# Fitting an antibody to a phosphopantetheine attachment site

How can a binder cover greasy side chains without stranding the charges and backbone groups beside them? That is the problem posed by this phosphopantetheine attachment site from Eubacteriales, where the binding surface mixes helices and loops, leucines and isoleucines, and acidic and basic residues.

Target sequence: MEIKQVILKILSSNTEIGEKIHNIKEDESLLDYGMDSLQMMRTVVEIEKALDFKFCDEDLLTANFTSIGSILASVKSVLSDTENN

Starting antibody variable domains: VH: QVQLQQPGAELVKPGASVKMSCKASGYTFTLNYMTWVKQRPGQGLEWIGDIYADDGKTNYNEKFKSKATLTVDTSSSTAYMQLRSLTSEDSAVYYCARTVYYGPEYGYAMGYWGQGTSVTVSS VL: DIVLTQSPVSLAVSLGQRATISCRASESLLSEDFNLLYWYQQKPGQAPKLLIYRASRLRSGIPARFSGSGSRTDFTLTIHPVEADDVATYYCQQSYKFPFTFGGGTKLEIK

Here is the predicted structure of the unmutated complex.
């Protein structure tokens, strides 16, 4: 299962967007579809649990989690980091 | 907390089959793979195969393809492995491990393990 | 199948000193930018525990005295300083190519 599919399942389960997530383009703002800051933080926590890592403080900027594309890029950035987080 | 509960021991006769469980808790079962690993006494670890908990799709080590069958029951968050036609070579500890697959670029990691089921095949 | 050869088979190290464990792969484990090599610790009577992802990334919650290095075919797990709690067998594992394989293990003891 690819990382993107894990992210989509988490967004579907933890935000009011639900199954509409499959009709949203990667560059579209999830805020426009009703995701709020609490749902965003739940999404972050669930991603960390599902992918067995932690975002560092520098990664936890709101802009990093407002679209499918930015979430995916943030995850890949953590996975690409070869130094301790 | 992620936990994987396995039965402690199974005593079986040669030629029989055994089906062992791995009950998962503390995470969303359908988001990850479950991996099975064999360890014979005093020896290293062998990868048997894995199963994606959402759709039941499996990957097997060819060495174990005729020996092991992996299944899941998503309603109980439980993975199963059945071993058939048991011989003394099958006496080992069998681990289940929750596995994150990051794709071919980032790989595959077994972050949480059960305590293992000790299978003893005796005549 | 990719063969992982660990050395030494066993070693004894004084408390506070450095332990160095080698894992050599029969073919390169480099996939794009990452070496798909993992390190596990197994204490007697326990399941293996993941320490290090992709050769060098320390798993969250693992003490910083553990570190991994190496590339392509030659990899090293370093423990410094060694503590009594580190008595275990250490395994490398590759996820570059099916079937995934483990090294034969290295037993660390305190002398």

All structures and binding effects here are computational estimates that experiments would have to confirm. Numbering is sequential along each chain, and antibody residues are marked heavy or light. Each step is compared with the working design, the best so far.

## Step 1: Heavy 31 and 102

Problem: What do heavy L31I and Y102L do together?

Solution: Predicted affinity is lower. Heavy Ile31 still rests against target Lys9 and Ile10 and adds Ala50. In CDR-H3, heavy Leu102 packs against target Ile3 and Leu51 but loses tyrosine's contact with Leu79 and its hydrogen bond to the Leu51 backbone. Those losses plausibly outweigh the gains, although neither substitution is isolated.

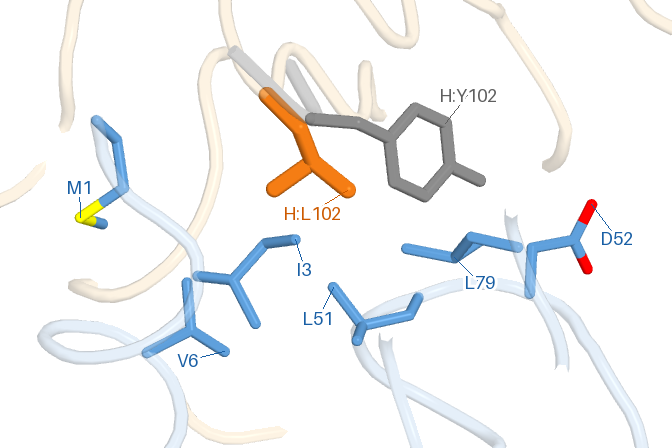
Heavy Y102L near target Ile3, Leu51 and Leu79, with the old side chain gray, the new one orange and target residues blue. Each close-up shows one of several predicted models, with close polar atoms joined by dashes; only those that persist from model to model count as bonds in the text.

## Step 2: Light 58 and 59

Problem: How does the design respond to light L58H and R59A?

Solution: The pair is predicted to be neutral and is not kept. Light Arg59's salt bridge to target Asp52 disappears, as do light Tyr53's hydrogen bonds there and light Leu58's faint contact with target Asn84. Heavy Arg98 and Tyr112 engage that aspartate instead, which may compensate.

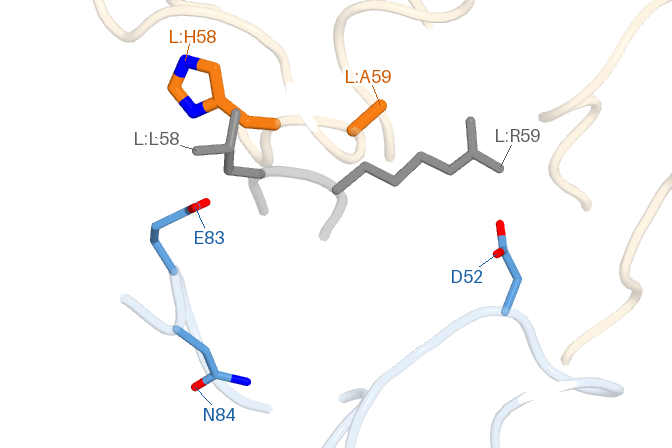
Light L58H and R59A beside target Asp52 and Asn84.

## Step 3: Heavy 109 and light 100

Problem: What follows from heavy A109G with light F100L?

Solution: The variant underperforms in silico. Neither position holds a steady target contact before or after, yet heavy Tyr52 loses its hydrogen bond to target Lys9, and light Tyr53 its bond to the target Asp52 backbone. Smaller side chains may loosen the loops' support, an indirect explanation at best.

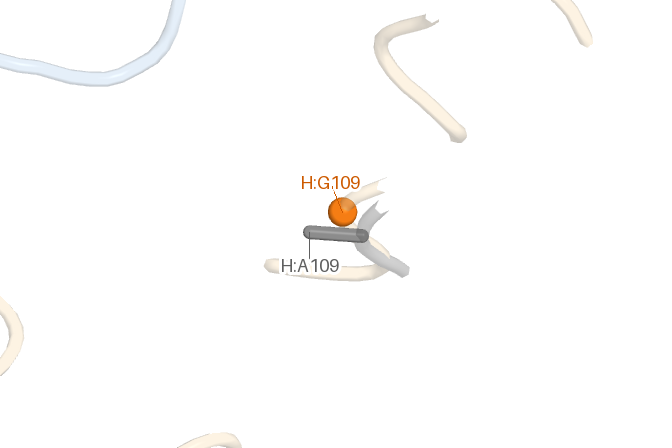
Heavy A109G, with no target residue close enough to draw.

## Step 4: Heavy 102 and light 53

Problem: How do heavy Y102F and light Y53W fare?

Solution: This design is predicted to bind worse. The original tyrosines hydrogen-bond to the target, heavy Tyr102 at the Leu51 backbone and light Tyr53 at Asp52. Both replacements lack the hydroxyl, which may matter, but the complex is modelled too uncertainly to assign new contacts.

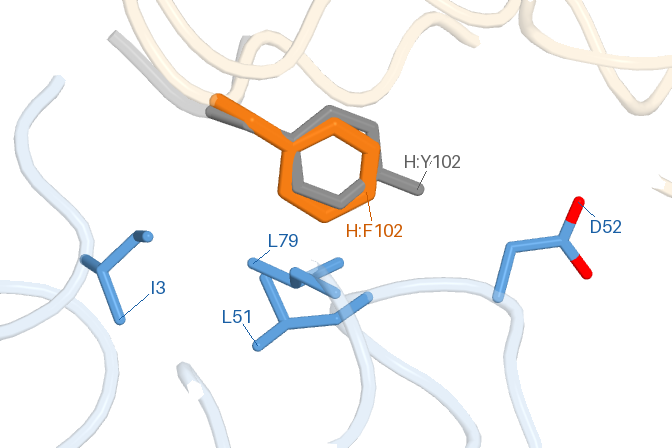
Heavy Y102F near target Leu51, Asp52 and Leu79.

## Step 5: Heavy 106

Problem: What is the effect of heavy Y106E?

Solution: It is predicted to be deleterious. Heavy Tyr106 lies against target Leu79 and hydrogen-bonds to Ser80. A charged glutamate is probably a poor cover for leucine, though no reliable binding geometry emerges to check this.

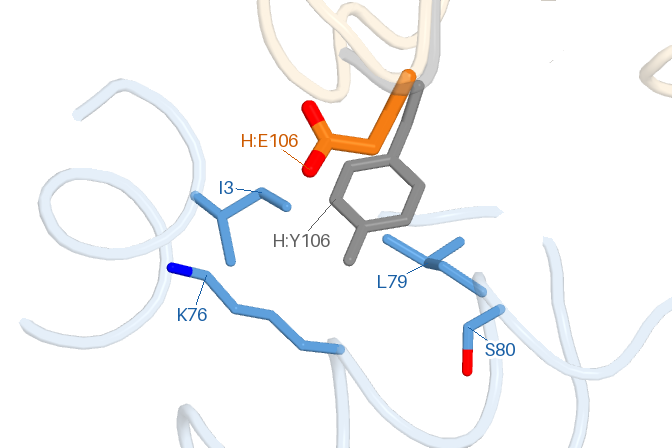
Heavy Y106E near target Leu79 and Ser80.

## Step 6: Light 56

Problem: Does light S56E change the prediction?

Solution: Predicted affinity is about the same, so serine stays. The longer glutamate packs against target Thr82, which serine only grazes. Extra contact with this polar loop residue apparently adds little.

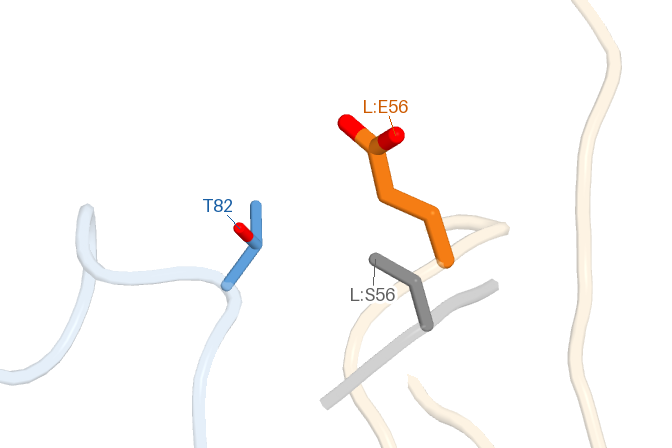
Light S56E beside target Thr82.

## Step 7: Heavy 109

Problem: What does heavy A109R do?

Solution: It outperforms in silico and enters the working design. Alanine makes no steady contact, whereas arginine reaches from CDR-H3 to hydrogen-bond with the target Asp52 backbone. Light Tyr53 and Arg59 release that aspartate, while heavy Leu31 gains target Ala50. The long, positive side chain seems a better partner for this acidic loop.

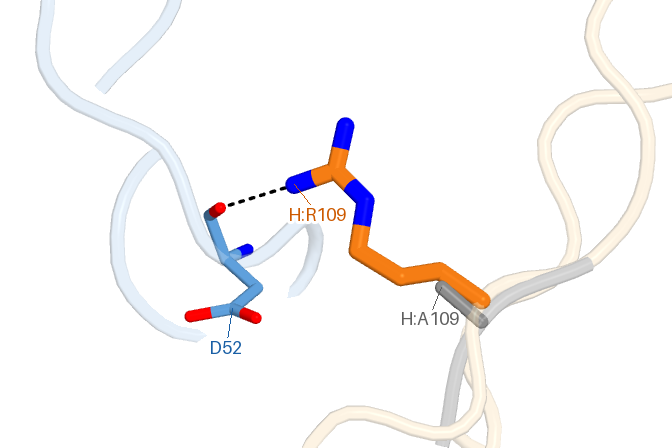
Heavy A109R beside target Asp52.

## Step 8: Heavy 101 and light 53

Problem: What happens with heavy Y101N and light Y53H?

Solution: Predicted affinity is higher, and both are carried forward. Heavy Asn101 gives up tyrosine's packing against target Met1 and merely brushes Glu2. In the framework, light His53 hydrogen-bonds to the backbone of target Asn85, which tyrosine scarcely reached.

Heavy Arg109 also gains a salt bridge to target Asp52, and heavy Tyr106 trades its bond to target Ser80 for packing against Ile3. The smaller residues may let their neighbors settle, but the credit cannot be divided.

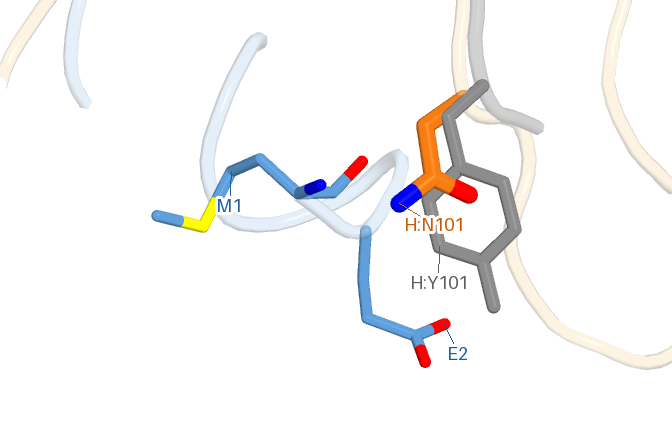
Heavy Y101N near target Met1 and Glu2.

## Step 9: Heavy 109 and light 53

Problem: What results from the reversions heavy R109A and light H53Y?

Solution: The design is predicted to bind far worse. Heavy Arg109's salt bridge and backbone bond to target Asp52 vanish, along with light His53's bond to target Asn85. Light Tyr53 bonds to the aspartate again, apparently an inadequate replacement. Heavy Asn101, still present, cannot sustain the gains alone.

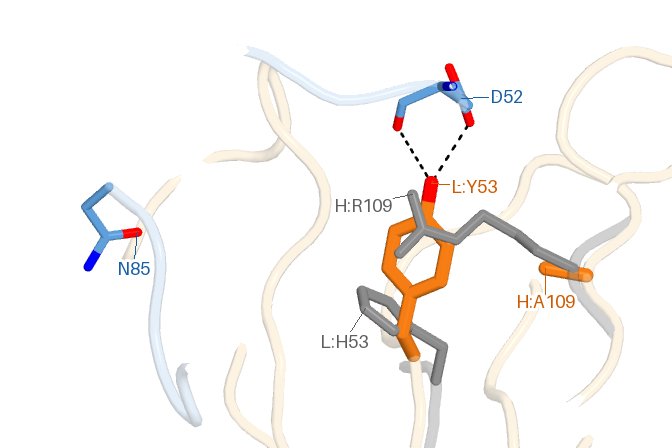
Heavy R109A and light H53Y near target Asp52 and Asn85.

## Step 10: Heavy 98 and light 58

Problem: How do heavy R98S and light L58I compare with the working design?

Solution: They underperform in silico. Heavy Arg98 hydrogen-bonds to the backbone of target Lys49 and Ala50, near a helix end where carbonyls typically welcome donors. Serine loses this hold, the likelier cause, since light position 58 only skims the target with either side chain. New contact between heavy Tyr112 and target Asp52 does not rescue the pair.

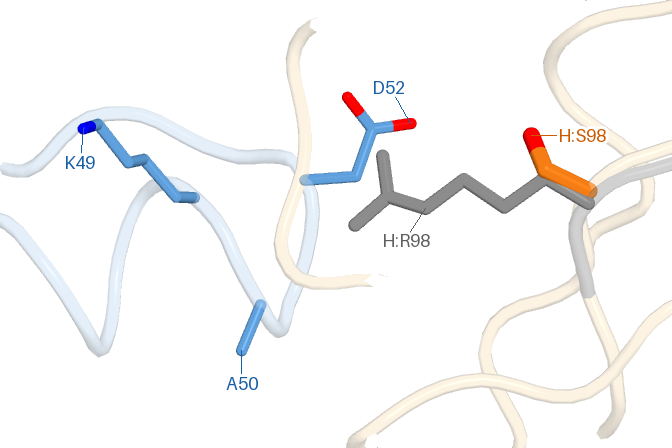
Heavy R98S near target Lys49, Ala50 and Asp52.

## Step 11: Light 34 and 60

Problem: What comes of light F34N with S60Q?

Solution: Predicted affinity is essentially unchanged, and neither is kept. Light Asn34 loses phenylalanine's packing against target Ser80, while light Gln60 grazes target Lys54, where serine had no steady contact. Heavy Tyr106 leaves target Ile3, and heavy Thr28 bonds to target Glu46. These changes may offset each other.

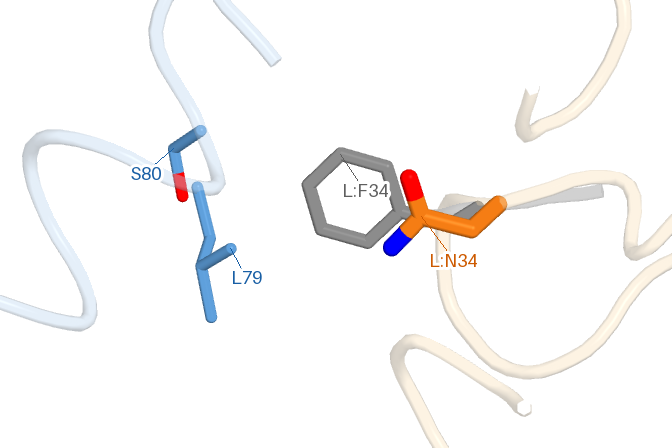
Light F34N near target Leu79 and Ser80.

## Step 12: Heavy 102

Problem: What is the effect of heavy Y102H?

Solution: It is predicted to be strongly deleterious. Histidine preserves the hydrogen bond to the target Leu51 backbone and the packing against Leu51 and Leu79, but loses Ile3, as does heavy Tyr106. The hydrogen bond alone is evidently insufficient, and this greasy patch probably needs a larger, less polar ring.

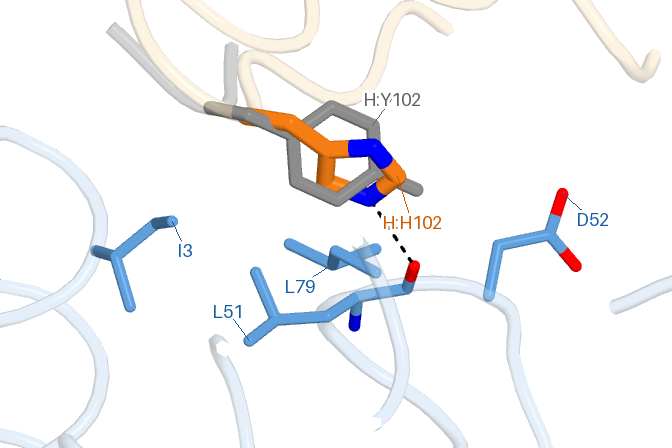
Heavy Y102H among target Ile3, Leu51 and Leu79.

## Step 13: Heavy 101 and 109

Problem: How do heavy N101F and R109G fare together?

Solution: Predicted affinity is much lower. Heavy Asn101 has only a slight contact with target Glu2 to lose, whereas glycine cannot reproduce heavy Arg109's salt bridge to target Asp52. That loss is the natural suspect, but the new arrangement is too uncertain to interpret.

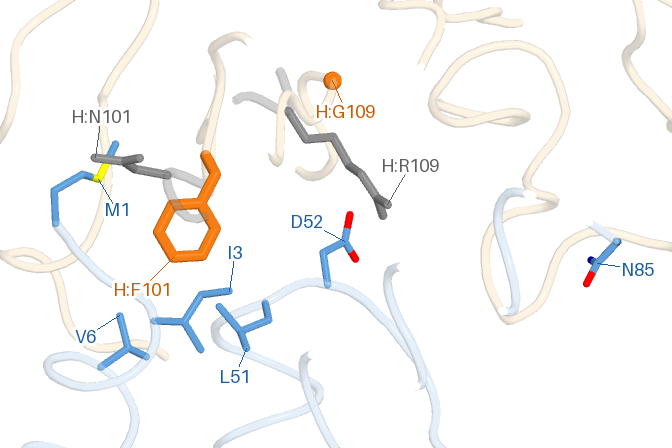
Heavy N101F and R109G near target Met1, Ile3, Asp52 and Asn85.

## Step 14: Heavy 52 and light 54

Problem: What do heavy Y52D and light R54M bring?

Solution: The pair is predicted to be beneficial and joins the working design. In CDR-H2, heavy position 52 exchanges a hydrogen bond to target Lys9 for one to the Met1 backbone. Light Met54 loses arginine's bond to the target Leu79 backbone and only brushes that residue.

Heavy Leu31 and Asp54 now pack against target Met1, and light Leu58 pairs backbone to backbone with target Asn85. Holding both target ends may outweigh the losses, which include heavy Arg109's bond to the target Asp52 backbone. Neither substitution is tested alone.

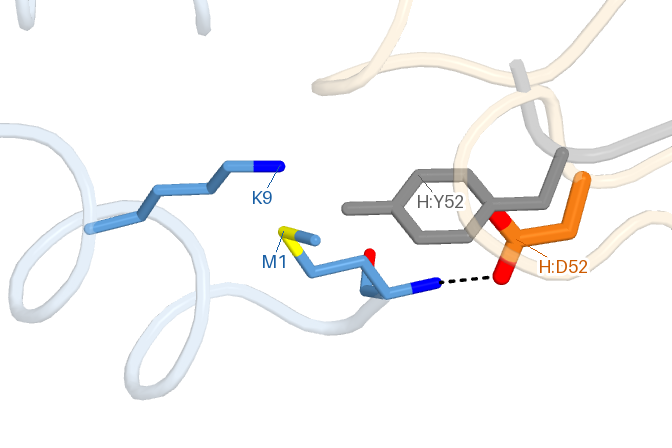
Heavy Y52D near target Met1 and Lys9.

## Step 15: Heavy 102 and 109

Problem: What follows from heavy Y102F with R109I?

Solution: The variant underperforms badly in silico. Heavy Phe102 keeps the hydrophobic contacts and adds target Phe53, but loses the bond to the Leu51 backbone. Heavy Ile109 abandons target Asp52 and Asn85, and light His53 and Leu58 lose their bonds to Asn85 too. Although light Arg59 regains its salt bridge to the aspartate, extra packing seems unable to replace this polar network.

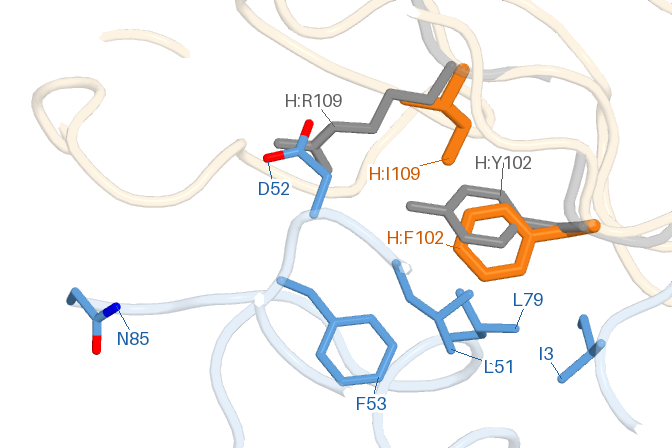
Heavy Y102F and R109I near target Leu51, Asp52, Phe53 and Asn85.

## Step 16: Heavy 101 and 102

Problem: What happens when heavy N101Y accompanies Y102F?

Solution: The design is predicted to bind worse. Heavy Tyr101, like asparagine, only skims the target's first residues. Heavy Phe102 packs as tyrosine does but lacks its bond to the target Leu51 backbone, and heavy Arg109 swaps its salt bridge with target Asp52 for a backbone bond. Either change could contribute.

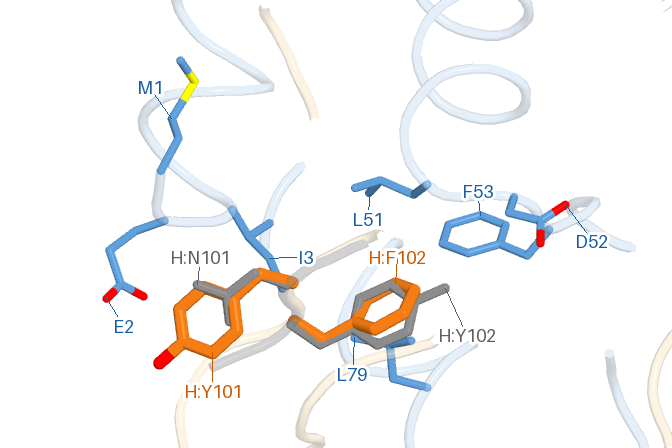
Heavy Y102F and N101Y near target Met1, Ile3, Leu51 and Asp52.

## Step 17: Heavy 30

Problem: What does heavy T30I do?

Solution: It is predicted to be neutral, so threonine remains. Isoleucine loses the hydrogen bond to target Lys9 and makes only glancing contact with Lys9 and Met1, while light Ser60 gains packing against target Asn85. The threonine bond appears dispensable.

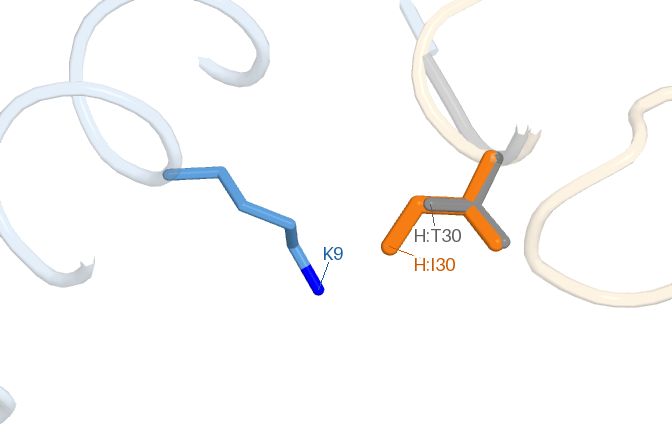
Heavy T30I beside target Lys9.

## The resulting design

The best design comes from step 14 and carries heavy Y52D, Y101N and A109R with light Y53H and R54M. It is predicted to bind far better than the start, with a confidently modelled interface.

Final sequences: VH: QVQLQQPGAELVKPGASVKMSCKASGYTFTLNYMTWVKQRPGQGLEWIGDIDADDGKTNYNEKFKSKATLTVDTSSSTAYMQLRSLTSEDSAVYYCARTVNYGPEYGYRMGYWGQGTSVTVSS VL: DIVLTQSPVSLAVSLGQRATISCRASESLLSEDFNLLYWYQQKPGQAPKLLIHMASRLRSGIPARFSGSGSRTDFTLTIHPVEADDVATYYCQQSYKFPFTFGGGTKLEIK

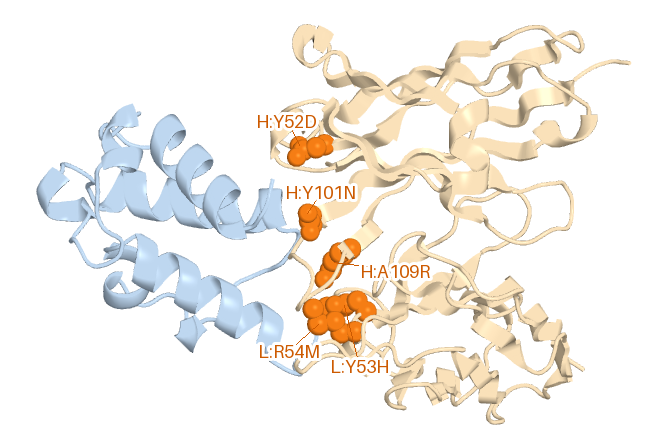
The final complex, with the target pale blue, the binder pale orange and side chains that differ from the start shown as orange spheres.

## What the predictions favor

The target's hydrophobic patch of Ile3, Leu51 and Leu79 favors tyrosine at heavy 102, combining broad packing with a backbone hydrogen bond, flanked by heavy Val100 and Tyr106. Its polar border favors arginine at heavy 109 for target Asp52 and at heavy 98 for the backbone of target Lys49 and Ala50.

Heavy Leu31 and Asp54 meet target Lys9 with packing and opposite charge. Heavy Asp52 and light His53 bond to the target's ends, though each is favored only as part of a pair, and those ends could differ in a longer protein.

The predictions argue against histidine at heavy 102, glutamate at heavy 106, and combinations that remove the heavy 102 hydroxyl or either heavy arginine. Above all, they favor keeping aromatic cover on the greasy patch and long hydrogen-bond donors along its edge.